# Tuning a nanobody against an EthD domain-containing protein

Target, an EthD domain-containing protein: MLGFAHGQMVTGRHSSRQDMSMIRYINCIRKRADISIEEFREYWCGAEYRELLDRVAGYYQATRYSRNLTLRVEMGDRLISDRGMDEPYDGTLEFYWESARQLATLYDSEEAKALAEQLNKYQGEFIDIARSTAFFTENEAE

Starting nanobody, numbered sequentially rather than by an antibody scheme: DVQLQESGGGLVQAGGSLRLSCAASGSTDGIYEMGWWRQAPGKEREFVARIMIMEPTKLADSVKGRFTISIDSAENTLALQMNRLKPEDTAVYYCFAASRREYWGQGTQVTVSS

Predicted starting complex, target first:
């Protein structure tokens, strides 16, 4: 427990290395082209998706998760034309862990496999998996 | 840092089986992915199999039905069961782990003779 030399905050913004790293799983998604935005929102905001995500978060002991929808405003279109940015995603799914210790064990069990398969199958109903991406990130401590 | 040590490679006849193991030690907190990659002489390193939090287990199309990946979380070991081996499976097999950094083992040679 020697994190930032000492735990106090007056001079150090630095958290202890072992307890203040945040790990996130970020899934940037695009809706399937063959459904309407209204249909997409029904899946995205629906109770079945929430219940599945609650089970996934519980199994992996995530501190929380969030489902975020991209705002459909002029700024997105301007960023494409003004900065040459790519088309924005339609939303993000994010899972949070407070520290790397919460991820200390990879889970390779029948339950983990079933949850991953259920999530992938459910998302395939409204998400264009091939045009979506996912990755893990780490916050800087401090 | 994470240390990865592969074992189980060797010479085997076509149609045979091998089981590779990879022991992880050191700072293993926060590992979210482990897997196997391979590199044949003169070729680029290619994906074989992985286990990842939040995602289904994945195998390369060329090994589906023949290879199985698993993990013993109590011992922090990753295994690759390779059945019905073919000469084109000949390669150095590398264990891979991802956390704050990507970590690679030194590799273990698998040679499949016809």

Every structure and change in binding below is a computed prediction, not a measurement.

## Candidate 1: G30S

Q: Should we expect G30S, in the nanobody's CDR1 loop, to boost binding?

A: No, expect about the same. G30 makes a backbone-to-backbone hydrogen bond with target A100. With serine, the pose shifts and S30 bonds to target E138 instead, perhaps an even trade. The starting sequence remains the working design.

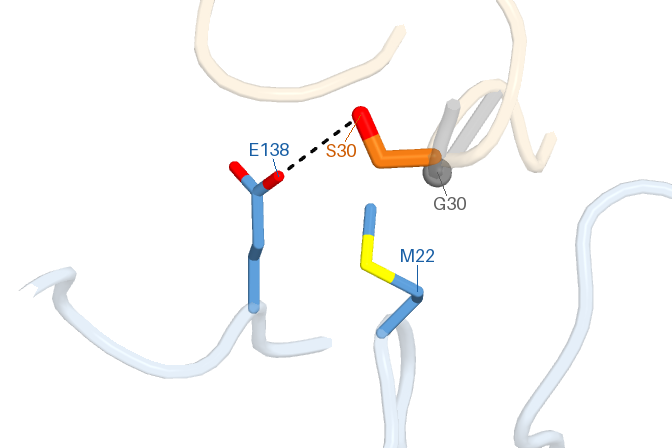
G30S near target M22 and E138, with the old binder laid onto the new pose (old side chain gray, new one orange, target residues blue). These views use one predicted model apiece and draw its polar contacts as dashes; the description keeps to bonds found in a majority of the models.

## Candidate 2: G30S+M52E

Q: Is G30S+M52E a predicted upgrade or downgrade?

A: A large downgrade, with no reliable docking arrangement, so it is dropped. G30S alone is neutral, which points to M52E in CDR2. M52 rests against target F136, and a charged glutamate probably suits that greasy ring poorly.

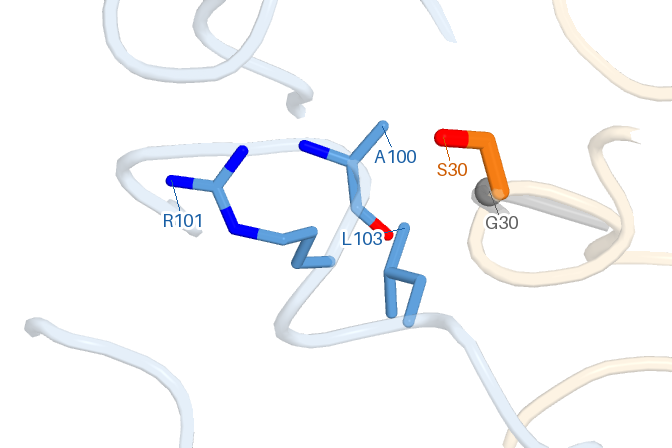
G30S laid onto the earlier pose, beside target A100, R101 and L103.

## Candidate 3: Y32H+M54W

Q: Is Y32H+M54W predicted to bind more tightly than the working design?

A: No, far less tightly, and its placement becomes uncertain. Nanobody Y32 normally touches target F136, while M54 nestles among target Y25, V56, Y60 and F95. Histidine may be too polar or tryptophan too bulky, but their effects cannot be separated. Neither is kept.

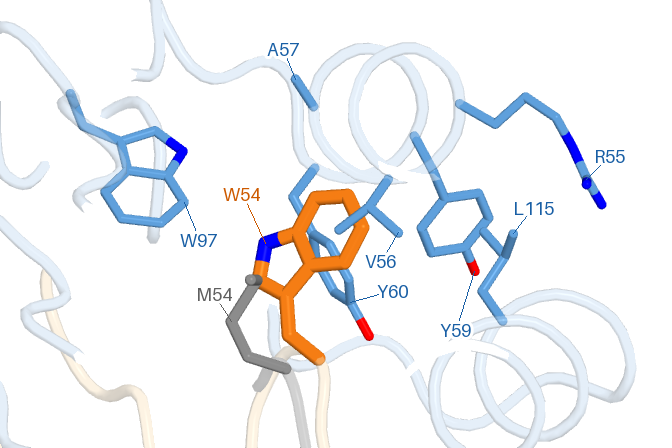
M54W laid onto the earlier pose, near target V56, Y60 and W97.

## Candidate 4: T28R

Q: Would T28R be preferred over the working design?

A: Yes, it is predicted to bind better, and it is kept. In CDR1, T28 has no consistent partner, whereas the longer arginine grazes target L103 and A104. Reach may help, though such faint contact hardly explains the gain.

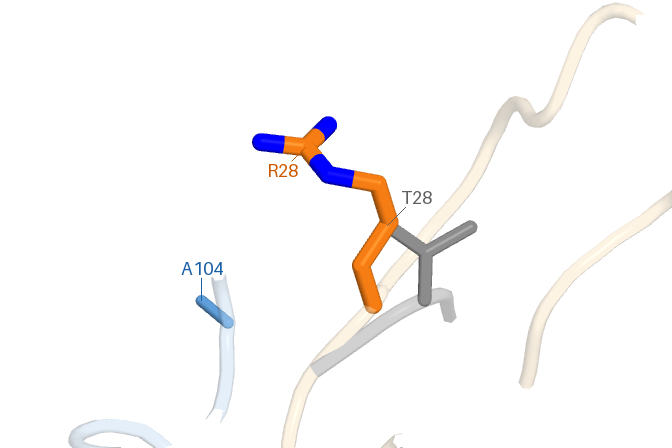
T28R beside target A104.

## Candidate 5: I51R+M54I

Q: Should we expect I51R+M54I, both in CDR2, to strengthen binding?

A: Yes, a boost is likely. Where I51 only skims the target, R51 forms a salt bridge with target D108 and a hydrogen bond to the Y107 backbone. Nanobody I54 loses methionine's contact with target W97, keeps Y25, V56, Y60 and F95, and bonds to Y60 through its own backbone. Either swap could be responsible, and both carry forward.

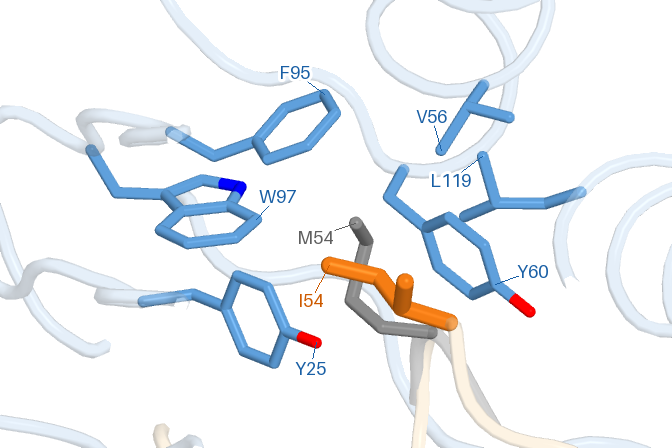
M54I among target Y25, V56, Y60, F95 and W97.

## Candidate 6: G30S

Q: On this updated design, is G30S an upgrade or a downgrade?

A: A predicted downgrade, so glycine stays. The backbone bond to target A100 disappears, and S30 only brushes target A100, R101 and L103. Having no side chain probably lets glycine draw close, and this time serine finds no replacement bond.

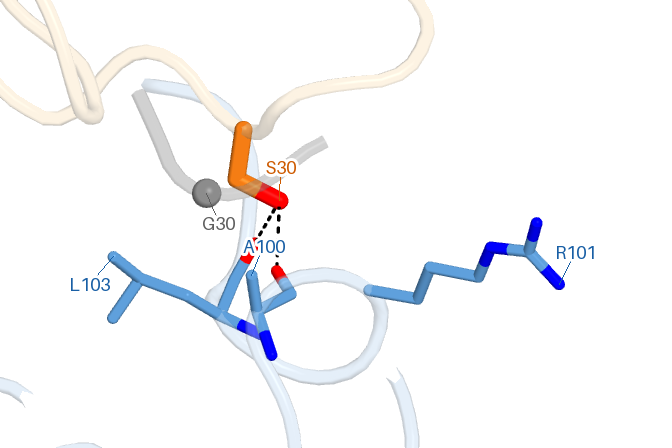
G30S beside target A100, R101 and L103.

## Candidate 7: I53T+R100T

Q: Does I53T+R100T grip the target more tightly than the working design?

A: No, about as tightly in the prediction. Nanobody T53 keeps target Y60, W97 and F136 but lets go of L103 and L106. In CDR3, T100 still touches target E138 but loses the salt bridge and the contact with target Q18. The contacts do not explain why this costs so little. Neither swap is adopted.

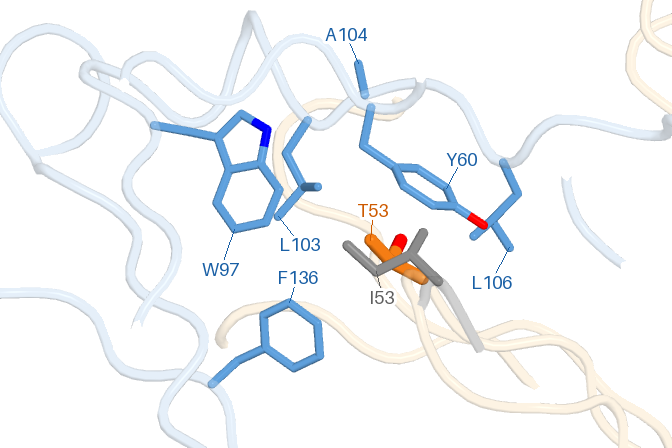
I53T among target Y60, W97, L103, L106 and F136.

## Candidate 8: Y32F

Q: Would Y32F be the better choice for engaging the target?

A: No, neither version is predicted to bind better, and Y32 stays. Phenylalanine keeps the contact with target F136 and adds L103, suggesting that tyrosine's hydroxyl is dispensable. Elsewhere, nanobody R100 gains a salt bridge to target D19, while nanobody D29 loses one to target R101.

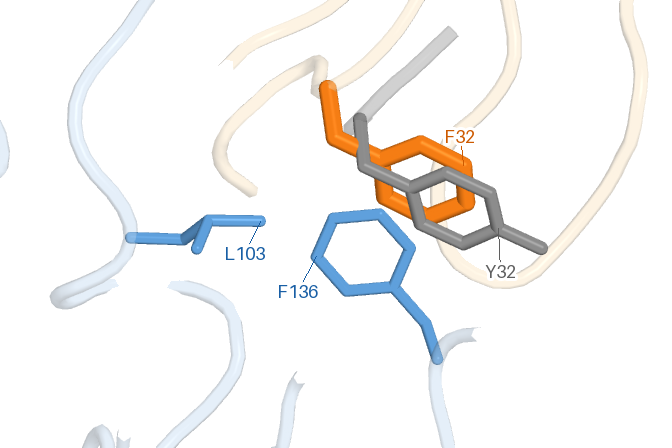
Y32F beside target L103 and F136.

## Candidate 9: R28T+G30S

Q: For predicted binding, is R28T+G30S a step up or down?

A: A step down, and it is set aside. Nanobody position 28 makes only glancing contact either way. S30 leans on target A100 without glycine's backbone bond, and nanobody D29 loses its salt bridge to target R101. The decline fits candidates 4 and 6, so both swaps may contribute.

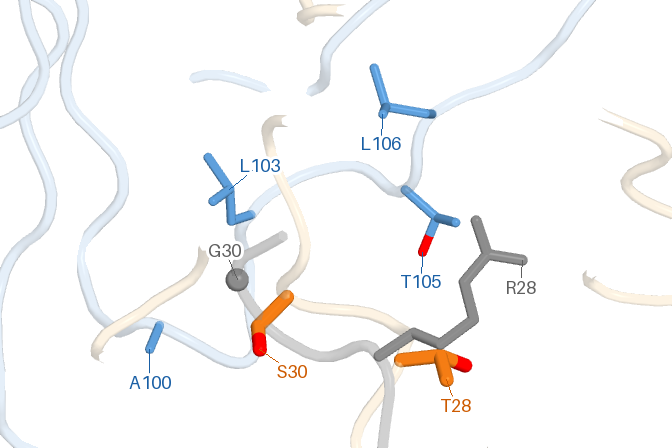
R28T+G30S near target A100, L103, T105 and L106.

## Candidate 10: D29A

Q: Should we expect a boost from D29A?

A: No, expect no real change. Alanine still touches target R101 but gives up the salt bridge to it, along with the contact with target A100. That charge pair may be worth little, as is common where water competes for the charges. D29 stays.

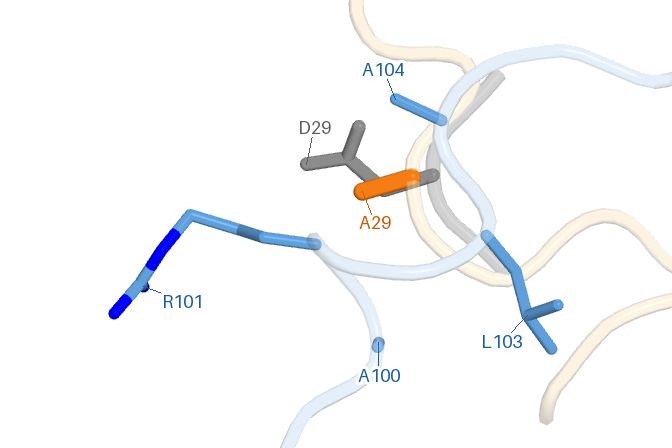
D29A near target A100 and R101.

## Candidate 11: I54R

Q: Is I54R predicted to hold the target more tightly?

A: No, much less tightly, and no convincing bound arrangement emerges. Nanobody I54 occupies the largely hydrophobic pocket formed by target Y25, V56, Y60 and F95, where burying a long, charged arginine is probably costly. Isoleucine remains.

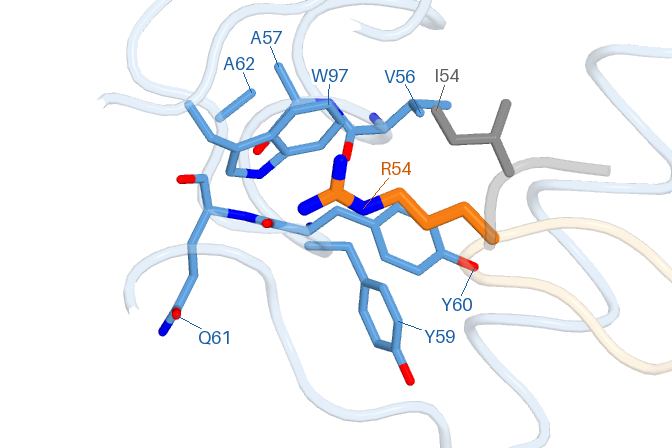
I54R laid onto the earlier pose, near target V56, Y60 and W97.

## Candidate 12: M52V

Q: Would M52V be preferred over the working design?

A: Yes, its modelled binding is better, and it carries forward. Both side chains lie against target F136, so the contacts alone do not show why. Valine may offer a similar greasy surface with less flexibility to lose on binding.

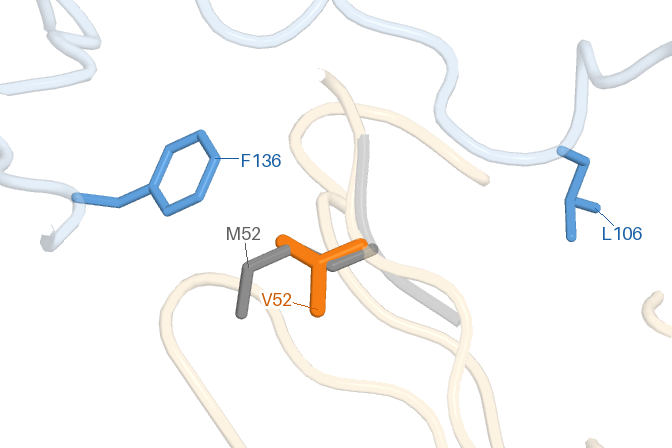
M52V beside target L106 and F136.

## Candidate 13: Y32K

Q: Should we expect Y32K to improve binding?

A: No, expect a steep decline, with no dependable placement on the target. Lysine replaces the ring that meets target F136 with a flexible, charged chain. Since phenylalanine is tolerated here, an aromatic face seems to be what matters. Y32 is retained.

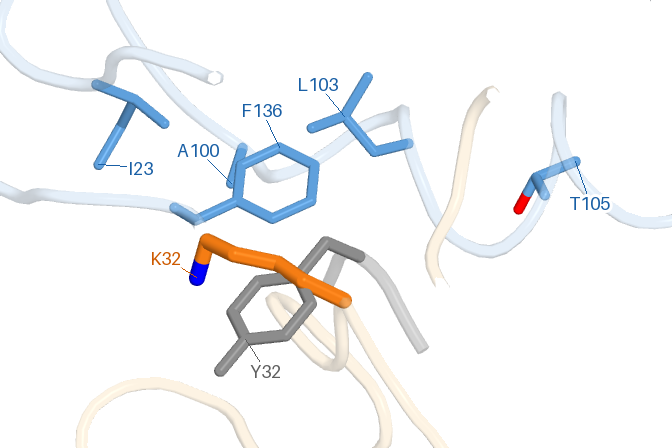
Y32K near target I23, L103 and F136.

## Candidate 14: G30N+V52I

Q: Is G30N+V52I an upgrade or a downgrade?

A: A large predicted downgrade, so both swaps are discarded. In the working design, G30 now bonds to the backbones of target A100 and L103. N30 touches both, plus target I23, but loses those bonds. Nanobody I52 keeps valine's contact with target F136, making G30N the likelier cause, though it is not tested alone.

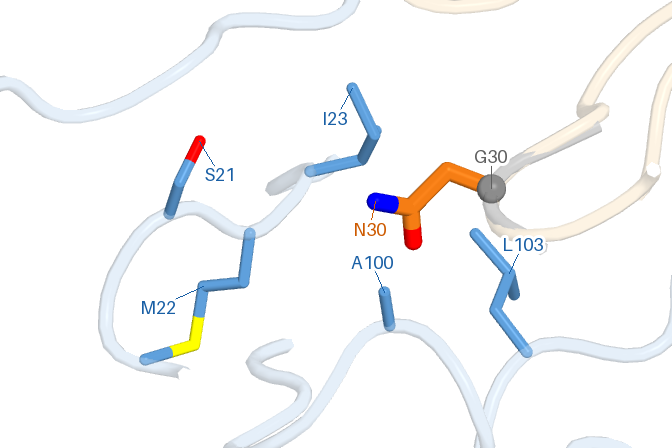
G30N among target I23, A100 and L103.

## Candidate 15: R51I

Q: Does R51I, which restores the starting residue, bind more tightly than the working design?

A: Yes, it is predicted to bind more tightly, and it is kept. Isoleucine rests against target D108 without the salt bridge. Meanwhile, nanobody I31 gains a backbone-to-backbone bond with target L103 and contact with L106, and nanobody P56 reaches target A116, although nanobody S73 leaves target Y107. The loops may simply seat better. In hindsight, M54I probably drives the gain in candidate 5.

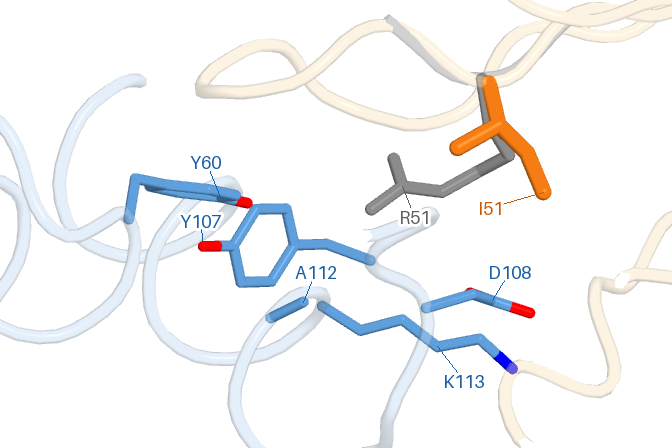
R51I near target Y107 and D108.

## Candidate 16: I51V

Q: Would I51V be preferred for engaging the target?

A: No, the working design is predicted to bind better, so I51 stays. Valine, one carbon smaller, loses touch with target D108. In the nanobody framework, I71 trades its hydrogen bond with target D108 for one with S109, and S73 loses its bond to the backbone of target L106. Valine seems too short to hold this edge in place.

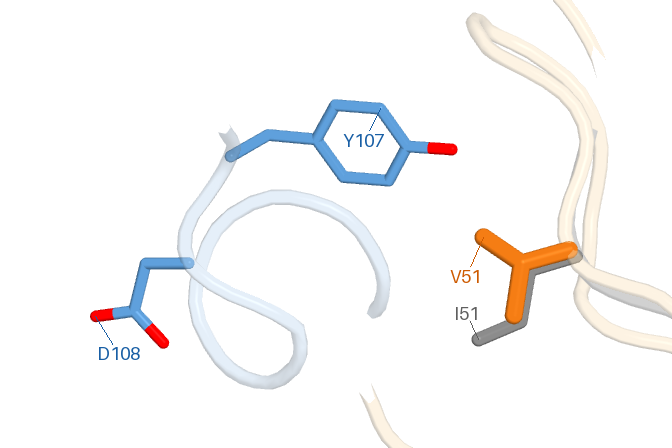
I51V beside target Y107 and D108.

## What this target wants from a binder

The best design is candidate 15, which carries T28R+M52V+M54I. Its predicted binding is far better than that of the start, and its interface is modelled with confidence.

Final sequence: DVQLQESGGGLVQAGGSLRLSCAASGSRDGIYEMGWWRQAPGKEREFVARIVIIEPTKLADSVKGRFTISIDSAENTLALQMNRLKPEDTAVYYCFAASRREYWGQGTQVTVSS

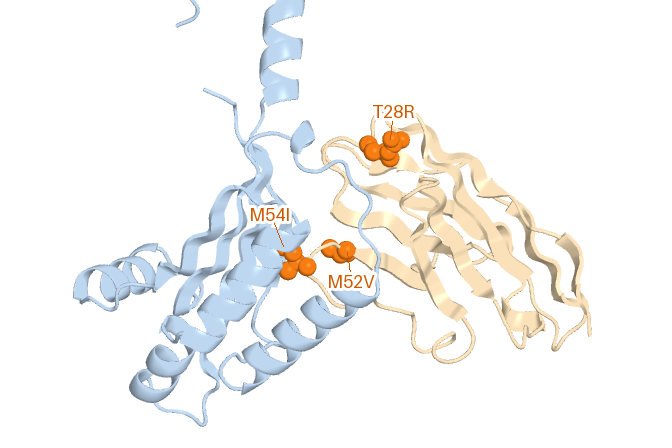
The final complex, with the target pale blue, the nanobody pale orange and side chains that differ from the start as orange spheres.

The predictions favor branched hydrophobic side chains in CDR2. Nanobody I54 fills the pocket of target Y25, V56, Y60 and F95, V52 meets target F136, and I51 does better beside target D108 than arginine or valine. Nanobody I53 lies against target Y60, W97 and F136, though threonine is tolerated there when paired with R100T.

In CDR1, they favor arginine at 28, tyrosine or phenylalanine at 32, and glycine at 30, where the loop's backbone pairs with that of target A100 and L103.

They argue against a side chain at nanobody position 30 and against charge near the target's aromatic residues, as in Y32K, I54R and probably M52E. Salt bridges from nanobody positions 29, 51 and 100 appear dispensable, so close hydrophobic fit and backbone hydrogen bonds seem to count for more in predicted binding.